# Editing a nanobody against a Streptomyces lipocalin-family protein

The target was a Streptomyces protein of the lipocalin/fatty-acid binding family, and the sequence used may be just one domain of it.

Target sequence: MQNSKWDLASSPDDPAWDTFLTAMGVSETHRKKLAKIRPSEELRISGNVWTLTTRSELGDHEITFTLGEPVPATILYGGPDGTTVFTKDGGNKLVQTFRFEGKTATIIREYSNGRMKVSCATNGVSAERWYTGG

The binder was a nanobody (VHH) of 122 residues.

Starting design: DVQLVESGGGSVQAGGSLRLSCAASGRTSNIDYLAWFRQAPGKEREFVVAIFLSVDLISYADSVKGRFTISVDNAKDTVYLQMNSLKPEDTAVYYCAAEVYNSRSGKWEYYWGLGTQVTVSS

This is the structural model for those sequences.
């Protein structure tokens, strides 16, 4: 989990992912751009300060946080502003909730031997993505 | 505004139990996130446990998992922390926190309680 870098391995052009992005309020124009990119994620932990960086051709995005404390964020290219909370569940699971416009999305990152599974859900729809690295 | 008031702190011997309560008052109809944090003297405040009501998700810090249990009453305006098998390392001020949706502003607001002292003697 800690001090790790991950590259998207699953298809960026996935119907379940497109449906999730739609439920998050991402426009068709932005979803078409997102379907063409393979982002990377980098997690850095220094004491109680965590930094999650997502990098792609569409730019870089960084969230700095302490576990359990909400921070303002935009978590998706072309998505809404809101607040996000990160918590930890066991040694290998980073649990993220994102609150926007009275709704909630969950983003759960499960880390294991060279793979990270990202499970996203909001408003009855869900999608999974896989990253490789470590 | 929302106010959070903790109660139930005190002194107990190692191995004992305590139950903390956090009562929310004011504009409480849209509470979704409720959490407990703690801060020991000379240390930074640390996450203990949280419940996300709309998605029925509970997340515990590793140091308390299996010993502490969070629960919420039916009205979703009081949160409890059952603390069992207490250790001297659990000595801290315990804080309740909540995130509440404000439908007029369209924003989520974050509130802290004033804290309640828990002391665990060996």
């Amino acid at each position: 989990m800690q001090n790790s870098k991950w590259d998207l391995a699953s298809s960026p052009d996935d119907p379940a992912w497109d449906t999730f992005l739609t439920a998050m309020g991402v426009s068709e124009t932005h979803r078409k751009k997102l379907a063409k990119i393979r982002p990377s994620e980098e997690l850095r932990i220094s004491g109680n300060v965590w930094t999650l960086t997502t990098r792609s051709e569409l730019g870089d995005h960084e969230i700095t946080f302490t576990l359990g404390e909400p921070v303002p964020a935009t978590i998706l290219y072309g998505g809404p502003d809101g607040t996000t909370v990160f918590t930890k569940d066991g040694g290998n699971k980073l649990v993220q909730t994102f609150r926007f416009e009275g709704k909630t999305a969950t983003i759960i990152r499960e880390y294991s031997n060279g793979r990270m599974k990202v499970s996203c859900a909001t408003n009855g729809v869900s999608a999974e993505r896989w990253y490789t690295g470590g | 505004d929302v106010q959070l008031v903790e109660s139930g702190g005190g002194s107990v011997q190692a191995g004992g139990s305590l139950r903390l309560s956090c009562a929310a008052s004011g504009r409480t109809s849209n509470i979704d996130y409720l959490a407990w944090f703690r801060q020991a003297p000379g240390k930074e405040r640390e996450f203990v446990v949280a419940i996300f009501l709309s998605v029925d998700l509970i997340s515990y810090a590793d140091s308390v998992k299996g010993r502490f249990t969070i629960s919420v009453d039916n009205a979703k305006d009081t949160v409890y922390l059952q603390m069992n098998s207490l250790k001297p390392e659990d000595t801290a001020v315990y804080y309740c926190a909540a995130e509440v949706y404000n439908s007029r502003s369209g924003k989520w607001e974050y509130y802290w309680g004033l804290g309640t002292q828990v002391t665990v003697s060996s």

The site lay on a stretch of the target's β-strands that included T83, V85, T87, K88, V95, T97, R99, T104 and T106. It extended onto the loop from L67 to P70 and the loop holding E101 and G102. Numbering runs sequentially along each chain and follows no antibody scheme.

All structures and outcomes here were computed, and no affinity was measured. At each step, a script edited the running best, and the variant was compared with that design.

1. L53→R, in the binder's CDR2, was predicted to diminish binding. Neither the leucine nor the arginine made steady contact with the target, so the contacts did not explain the loss. The starting design remained the running best.

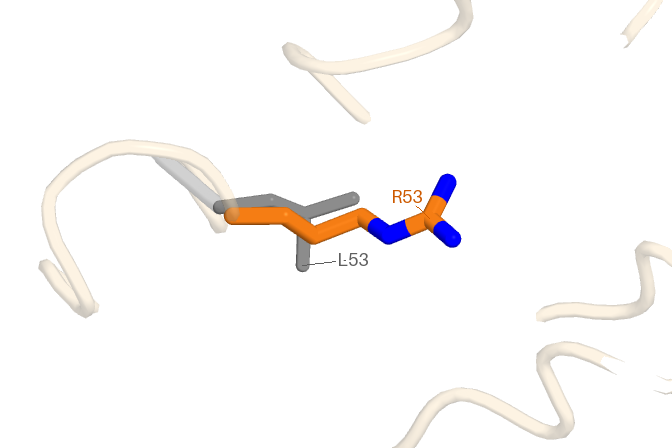
L53→R, with no target residue near enough to draw; in the close-ups, old side chains are gray, new ones orange and target residues blue. Dashes in these pictures mark polar contacts in a single prediction; some don't hold up in repeat predictions, and the text doesn't count them.

2. D32→L/Y110→P was predicted to diminish binding sharply. In CDR1, D32 had formed a salt bridge with the target's R99, while in CDR3, Y110 had rested against the target's P70. The variant could not be placed on the target with confidence, so its contacts were unknown. Leucine cannot pair with a positive charge, and proline both removes the aromatic ring and constrains the backbone. Either change could have been responsible, and neither was kept.

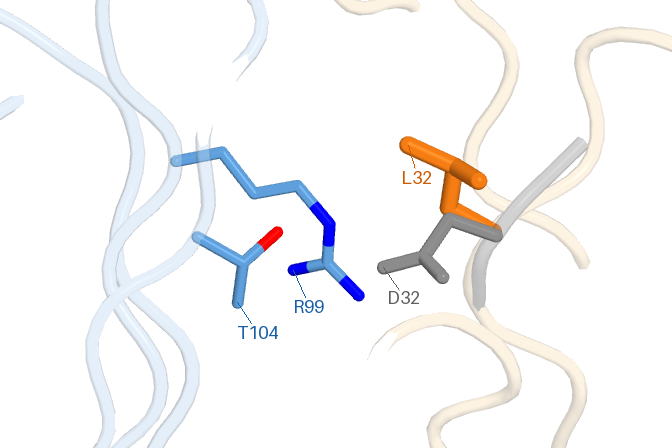
D32→L, shown with the target's R99 and T104.

3. With L57→A, predicted binding fell steeply. This CDR2 leucine had packed against the target's V95, and the alanine variant had no reliable binding pose. Alanine's lone methyl group may have been too short to cover the valine, leaving a gap in a hydrophobic contact. The leucine stayed.

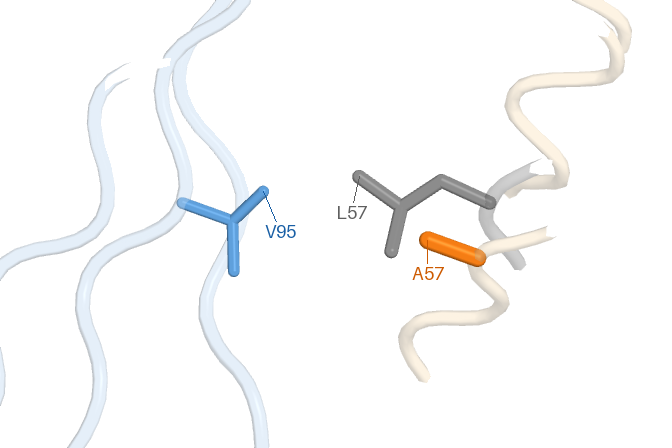
L57→A beside the target's V95.

4. Y110→S was predicted to weaken binding. The tyrosine had lain against the target's P70, whereas the serine only grazed it. A proline ring offers a nonpolar surface that suits aromatic and aliphatic partners, and a small polar side chain probably covered too little of it. The edit was dropped.

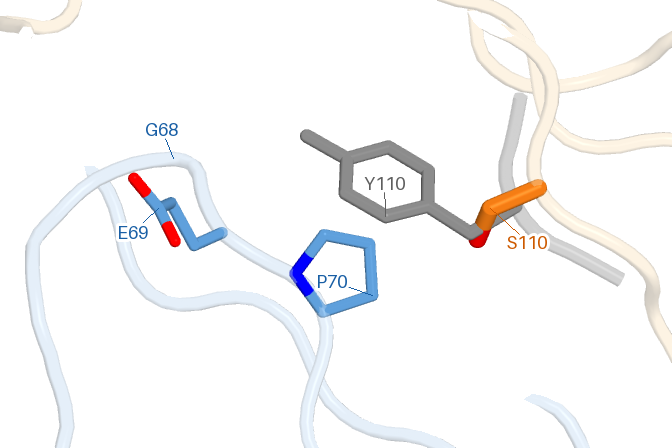
Y110→S with the target's G68, E69 and P70.

5. Y110→R brought a large predicted loss of binding. The tyrosine's contact with the target's P70 could not be compared with a new one, because the model found no convincing pose for the variant. Arginine has plenty of reach, and the target's acidic E69 lay nearby, but a flexible, charged side chain was apparently a poor replacement for the ring. The running best was unchanged.

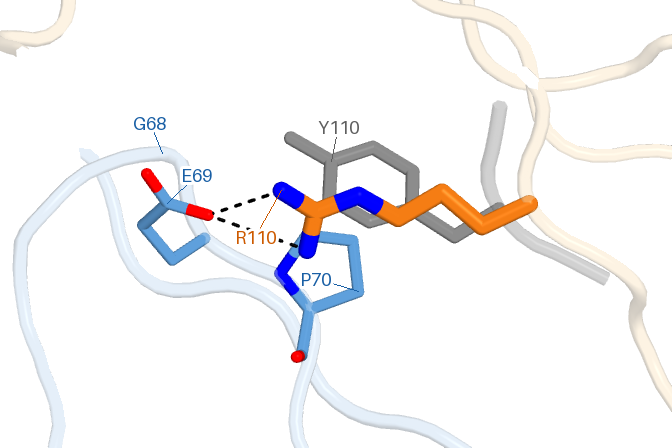
Y110→R, drawn with target residues G68, E69 and P70.

6. Y110→K, too, was predicted to diminish binding. Lysine still packed against the target's P70, and the binder's Y33 gained a contact with that proline, but the salt bridge from the binder's D32 to the target's R99 disappeared. Touching P70 was evidently not enough. Taken with the serine and arginine results, this suggested that the spot preferred a sizeable, uncharged side chain. Tyrosine was retained.

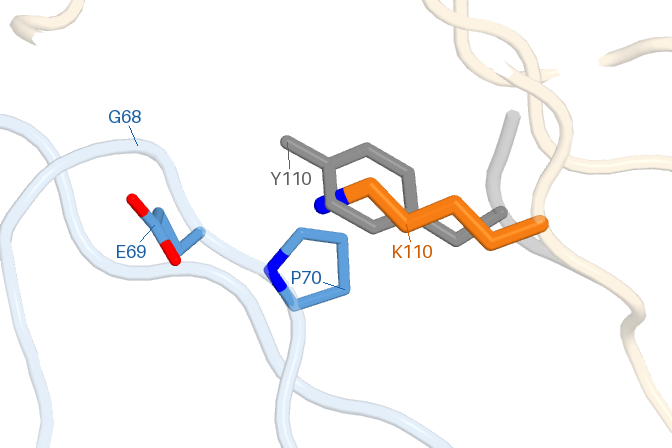
Y110→K next to the target's G68, E69 and P70.

7. N102→S left predicted binding essentially unchanged. This CDR3 position had no lasting contact with the target as either asparagine or serine. Exchanging small polar residues away from the contact surface seemed to matter little, and the starting design stayed on as the running best.

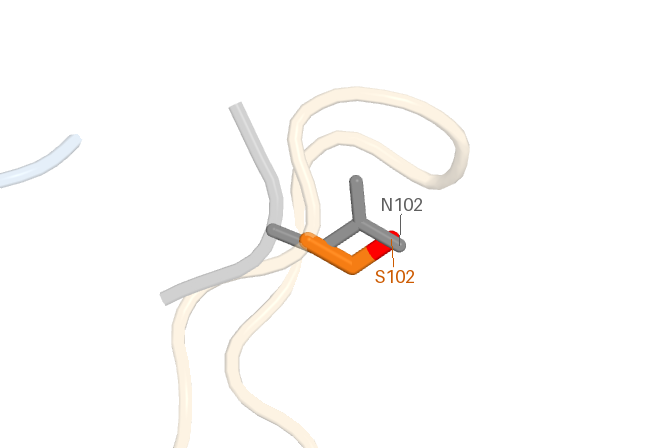
N102→S, with no target residue within drawing range.

8. F52→E was predicted to boost binding greatly. In CDR2, the phenylalanine had packed across the target's V85, T87 and T97. Glutamate kept the packing on T97, added a hydrogen bond to it and formed a salt bridge with the target's R99. Elsewhere, the binder's Y33 came into contact with the target's P70, and the salt bridge between the binder's K65 and the target's D89 was lost. The likely lesson was that this patch was more polar than a phenylalanine could exploit: a threonine hydroxyl and an arginine are both good partners for a carboxylate. This variant became the running best.

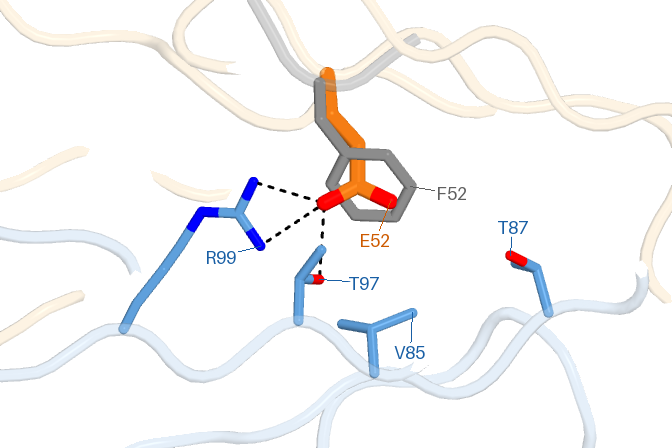
F52→E among the target's V85, T87, T97 and R99.

9. W108→Y gave a further predicted boost to binding. The CDR3 tryptophan had packed against the target's R99, F100 and G102. Tyrosine packed against T83, R99 and F100, and hydrogen-bonded to the backbone of F100 and G102. The binder's E99 gave up its salt bridge with the target's R99 and settled against T83, while the bridge from the binder's K65 to the target's D89 returned. Tyrosine may have helped by keeping an aromatic face on the arginine while offering a hydroxyl to the exposed backbone. It joined E52 in the running best.

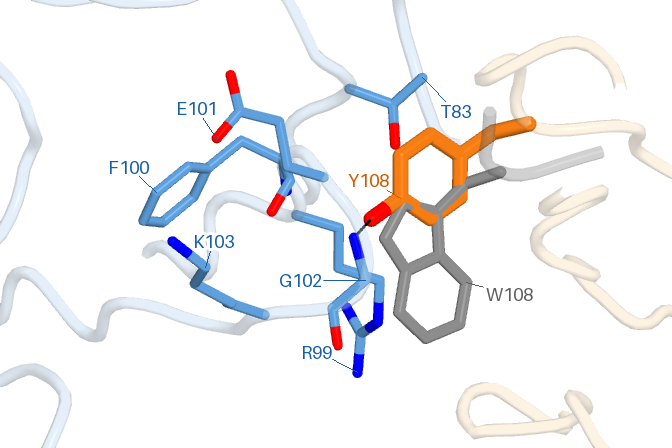
W108→Y with the target's T83 and residues R99 to K103.

10. S59→T/Y108→R was predicted to diminish binding substantially. At CDR2 position 59, threonine reproduced the serine's hydrogen bond and packing with the target's T87. At 108, arginine lost the tyrosine's backbone hydrogen bonds and its contacts with the target's T83 and F100, and it put a positive charge close to the target's R99. The binder's E99 regained its salt bridge to R99 but no longer hydrogen-bonded to T83. Charge repulsion and the lost contacts made Y108→R the likelier culprit, although neither edit was tested alone. Both were discarded.

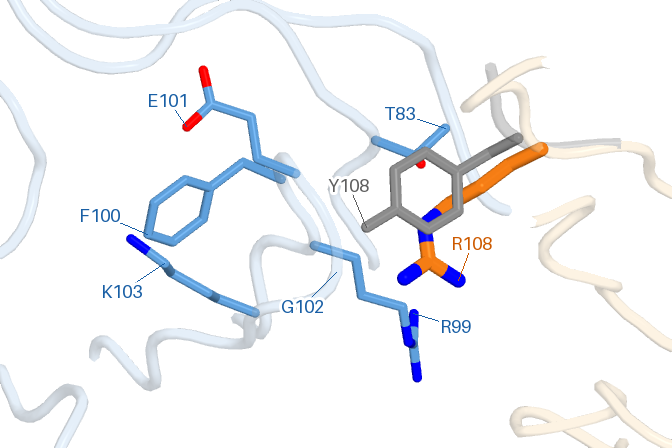
Y108→R, shown with the target's T83, R99, F100, E101, G102 and K103.

11. Y33→G caused a steep drop in predicted binding. This CDR1 tyrosine had hydrogen-bonded to the backbone of the target's G68 and packed against P70 and V85, linking the target's loop to a neighbouring strand. With glycine, the complex could not be modelled with confidence. Removing the side chain presumably took away both the polar anchor and the packing, and it may also have loosened CDR1. Y33 stayed.

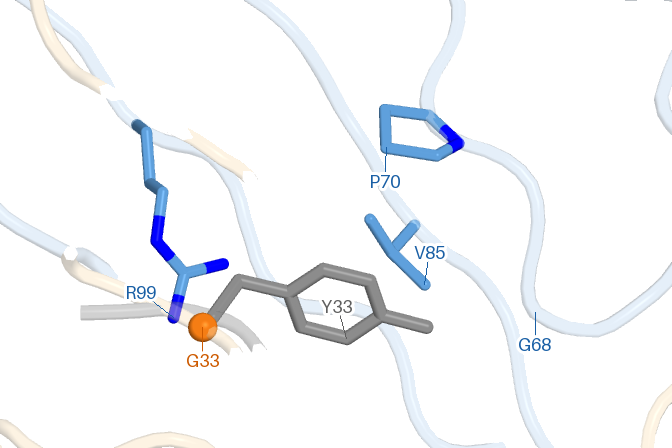
Y33→G, with the variant laid onto the earlier design's pose beside the target's G68, P70, V85 and R99.

12. For Y33→M/E99→W, the prediction was much weaker binding. Methionine kept the contact with the target's V85 but lost both P70 and the hydrogen bond to G68. In CDR3, the binder's E99 had packed against the target's P70 and T83 and hydrogen-bonded to T83. Tryptophan spread further, onto V85 and R99, but lacked that bond. Nearby contacts shifted too, with the binder's Y110 bonding to the G68 backbone and its Y101 leaving the target's E101 and G102. Extra bulk seemingly did not make up for the original polar contacts, though the blame could not be divided between the edits. The pair was rejected.

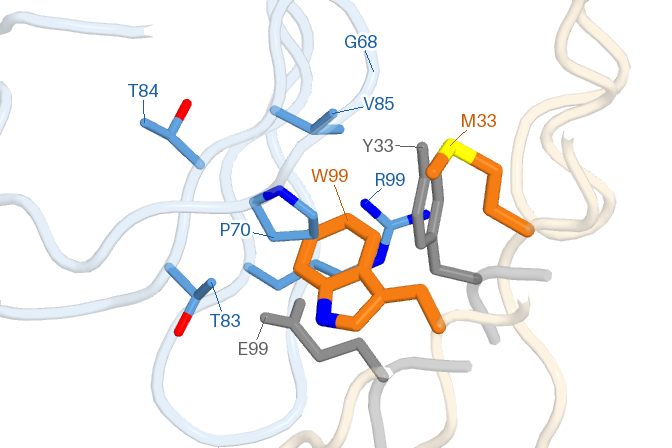
E99→W and Y33→M with the target's G68, P70, T83, T84, V85 and R99.

13. S103→Y was predicted to diminish binding markedly. The CDR3 serine had made no steady contact with the target, and the tyrosine only brushed the target's G102. The salt bridge between the binder's K65 and the target's D89 was lost, but it had also vanished during the large gain at step 8. The contacts therefore gave no good account of so big a drop, and the serine was kept.

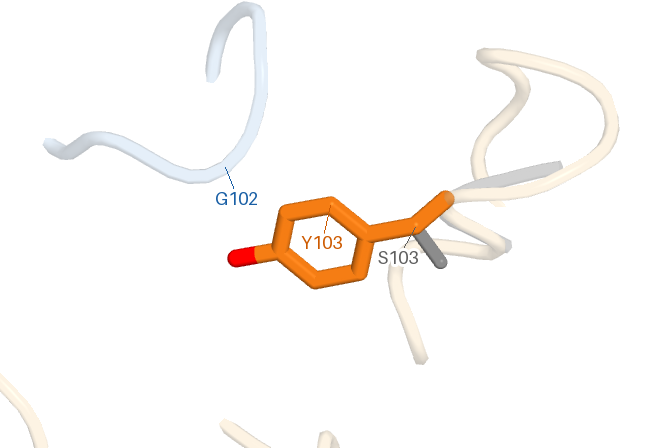
S103→Y near the target's G102.

14. S105→T/Y110→L was predicted to boost binding. CDR3 position 105 made no steady contact with the target before or after, and leucine took over the tyrosine's packing against the target's P70. Several framework contacts dropped out: the binder's F37 with G68, its E44 with N48 and its K65 with D89. Leucine fitted the idea that P70 suited a sizeable, uncharged partner, but an indirect effect of the threonine could not be excluded. Both edits entered the running best, alongside E52 and Y108.

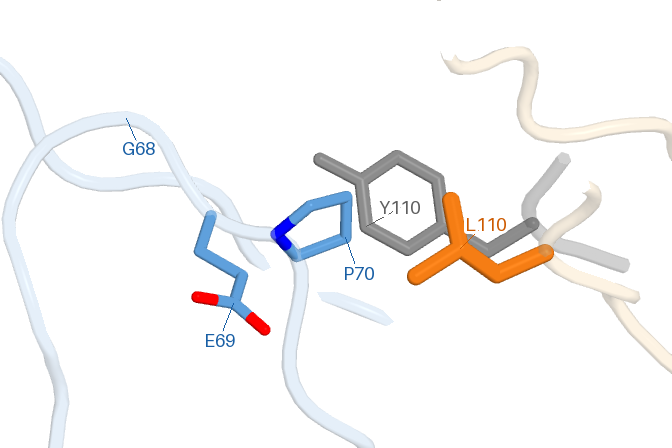
Y110→L with the target's G68, E69 and P70.

15. Predicted binding was greatly diminished by Y33→F/S59→L. Phenylalanine still packed against the target's P70 and V85 and also touched R99, but it had no hydroxyl to bond to the G68 backbone. Leucine packed against the target's T87 and V95 without the serine's hydrogen bond to T87. The binder's D32 also lost its salt bridge with R99, while the framework contacts lost in step 14 came back. Each edit removed a hydroxyl while preserving packing, which suggested that at least one of those hydrogen bonds mattered. Neither edit was carried forward.

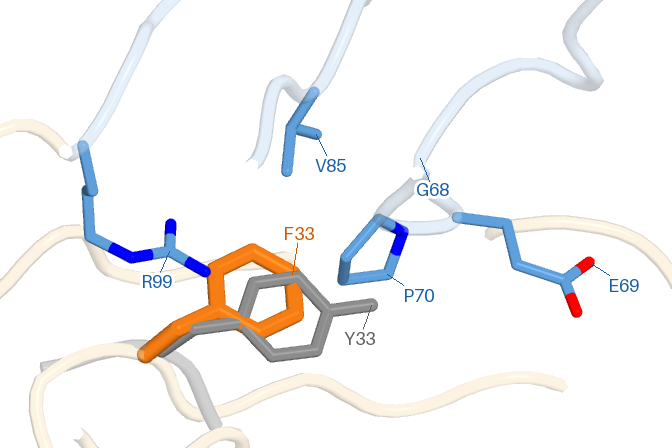
Y33→F, drawn with the target's G68, E69, P70, V85 and R99.

16. Y108→W/L110→P led to a large predicted decline in binding. Tryptophan packed against the target's R99 and G102, but lost the tyrosine's backbone hydrogen bonds and its contacts with T83 and F100. Proline made no steady contact where leucine had covered the target's P70, and its rigid backbone may have distorted CDR3. With both positions changed, this step alone could not separate their effects. The running best stood.

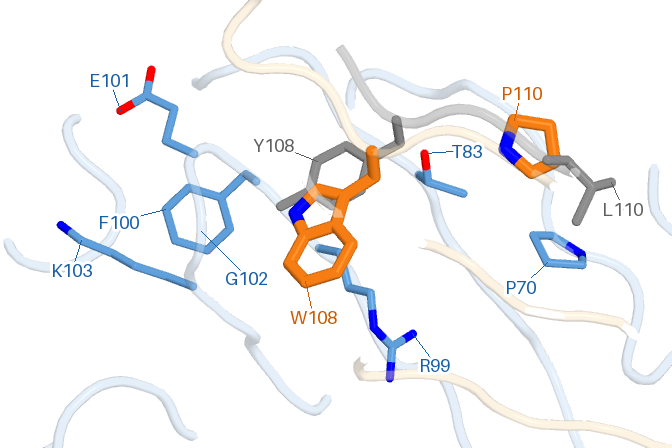
Y108→W and L110→P with the target's P70, T83 and residues R99 to K103.

17. Y108→W by itself made no appreciable difference to predicted binding. Tryptophan packed against the target's R99, F100 and G102 without the tyrosine's backbone hydrogen bonds, and the binder's D32 gained a hydrogen bond to the target's T104. This pointed to L110→P as the main source of the loss in step 16. It also tempered step 9, since tyrosine's advantage did not reappear once T105 and L110 were present. Either ring seemed acceptable here, and the running best kept Y108.

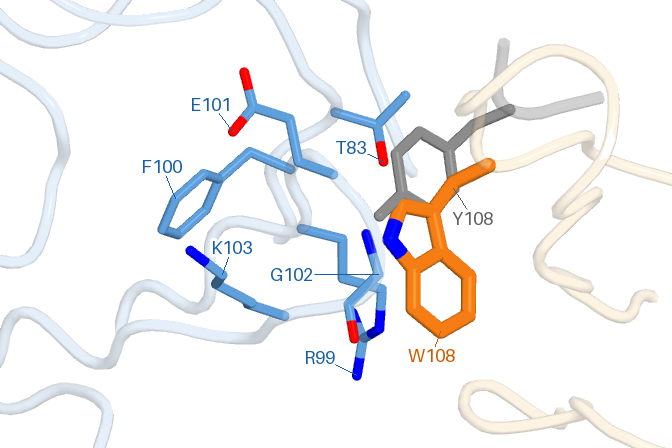
Y108→W beside the target's T83, R99, F100, E101, G102 and K103.

The best design overall was the one from step 14, carrying F52→E/S105→T/W108→Y/Y110→L. It was predicted to bind far better than the starting design, and its interface was modelled with confidence.

Final design: DVQLVESGGGSVQAGGSLRLSCAASGRTSNIDYLAWFRQAPGKEREFVVAIELSVDLISYADSVKGRFTISVDNAKDTVYLQMNSLKPEDTAVYYCAAEVYNSRTGKYELYWGLGTQVTVSS

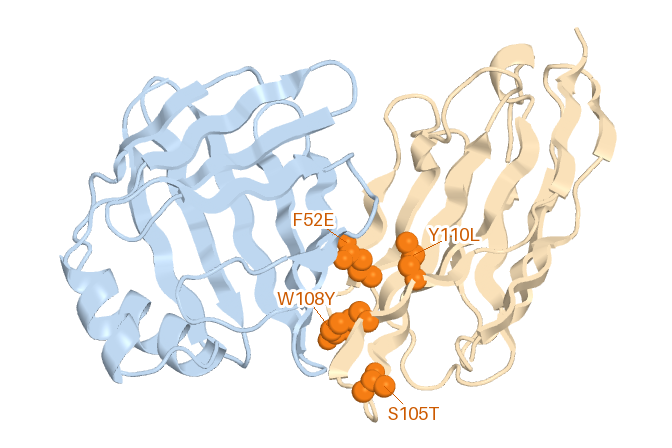
The whole final complex, with the target in pale blue, the binder in pale orange and the side chains that differ from the start as orange spheres.

The predictions favored a binder that met the target's R99 with both charge and an aromatic face. Glutamate at binder position 52, pairing with R99 and hydrogen-bonding to T97, gave the largest gain, and the binder's D32 supplied another acidic partner. At 108, either tyrosine or tryptophan served against R99.

Along the target's G68 to P70 loop, the predictions favored tyrosine at binder position 33, where it combined packing with a backbone hydrogen bond, and a sizeable, uncharged side chain such as leucine or tyrosine at 110. The best design also kept the binder's S59 and E99 hydrogen-bonded to the target's T87 and T83, although those positions were only changed alongside others. Leucine was preferred to alanine at binder position 57, even though its contact with V95 was not evident in the final model.

The predictions argued against serine, proline or a positive charge at binder position 110, against stripping the side chain from 33, and probably against a positive charge at 108 next to the target's R99. They also disfavored trading hydrogen bonds for extra hydrophobic bulk on this threonine-rich surface. Even binder positions without steady contacts were not always free to change, as arginine at 53 and tyrosine at 103 both diminished predicted binding.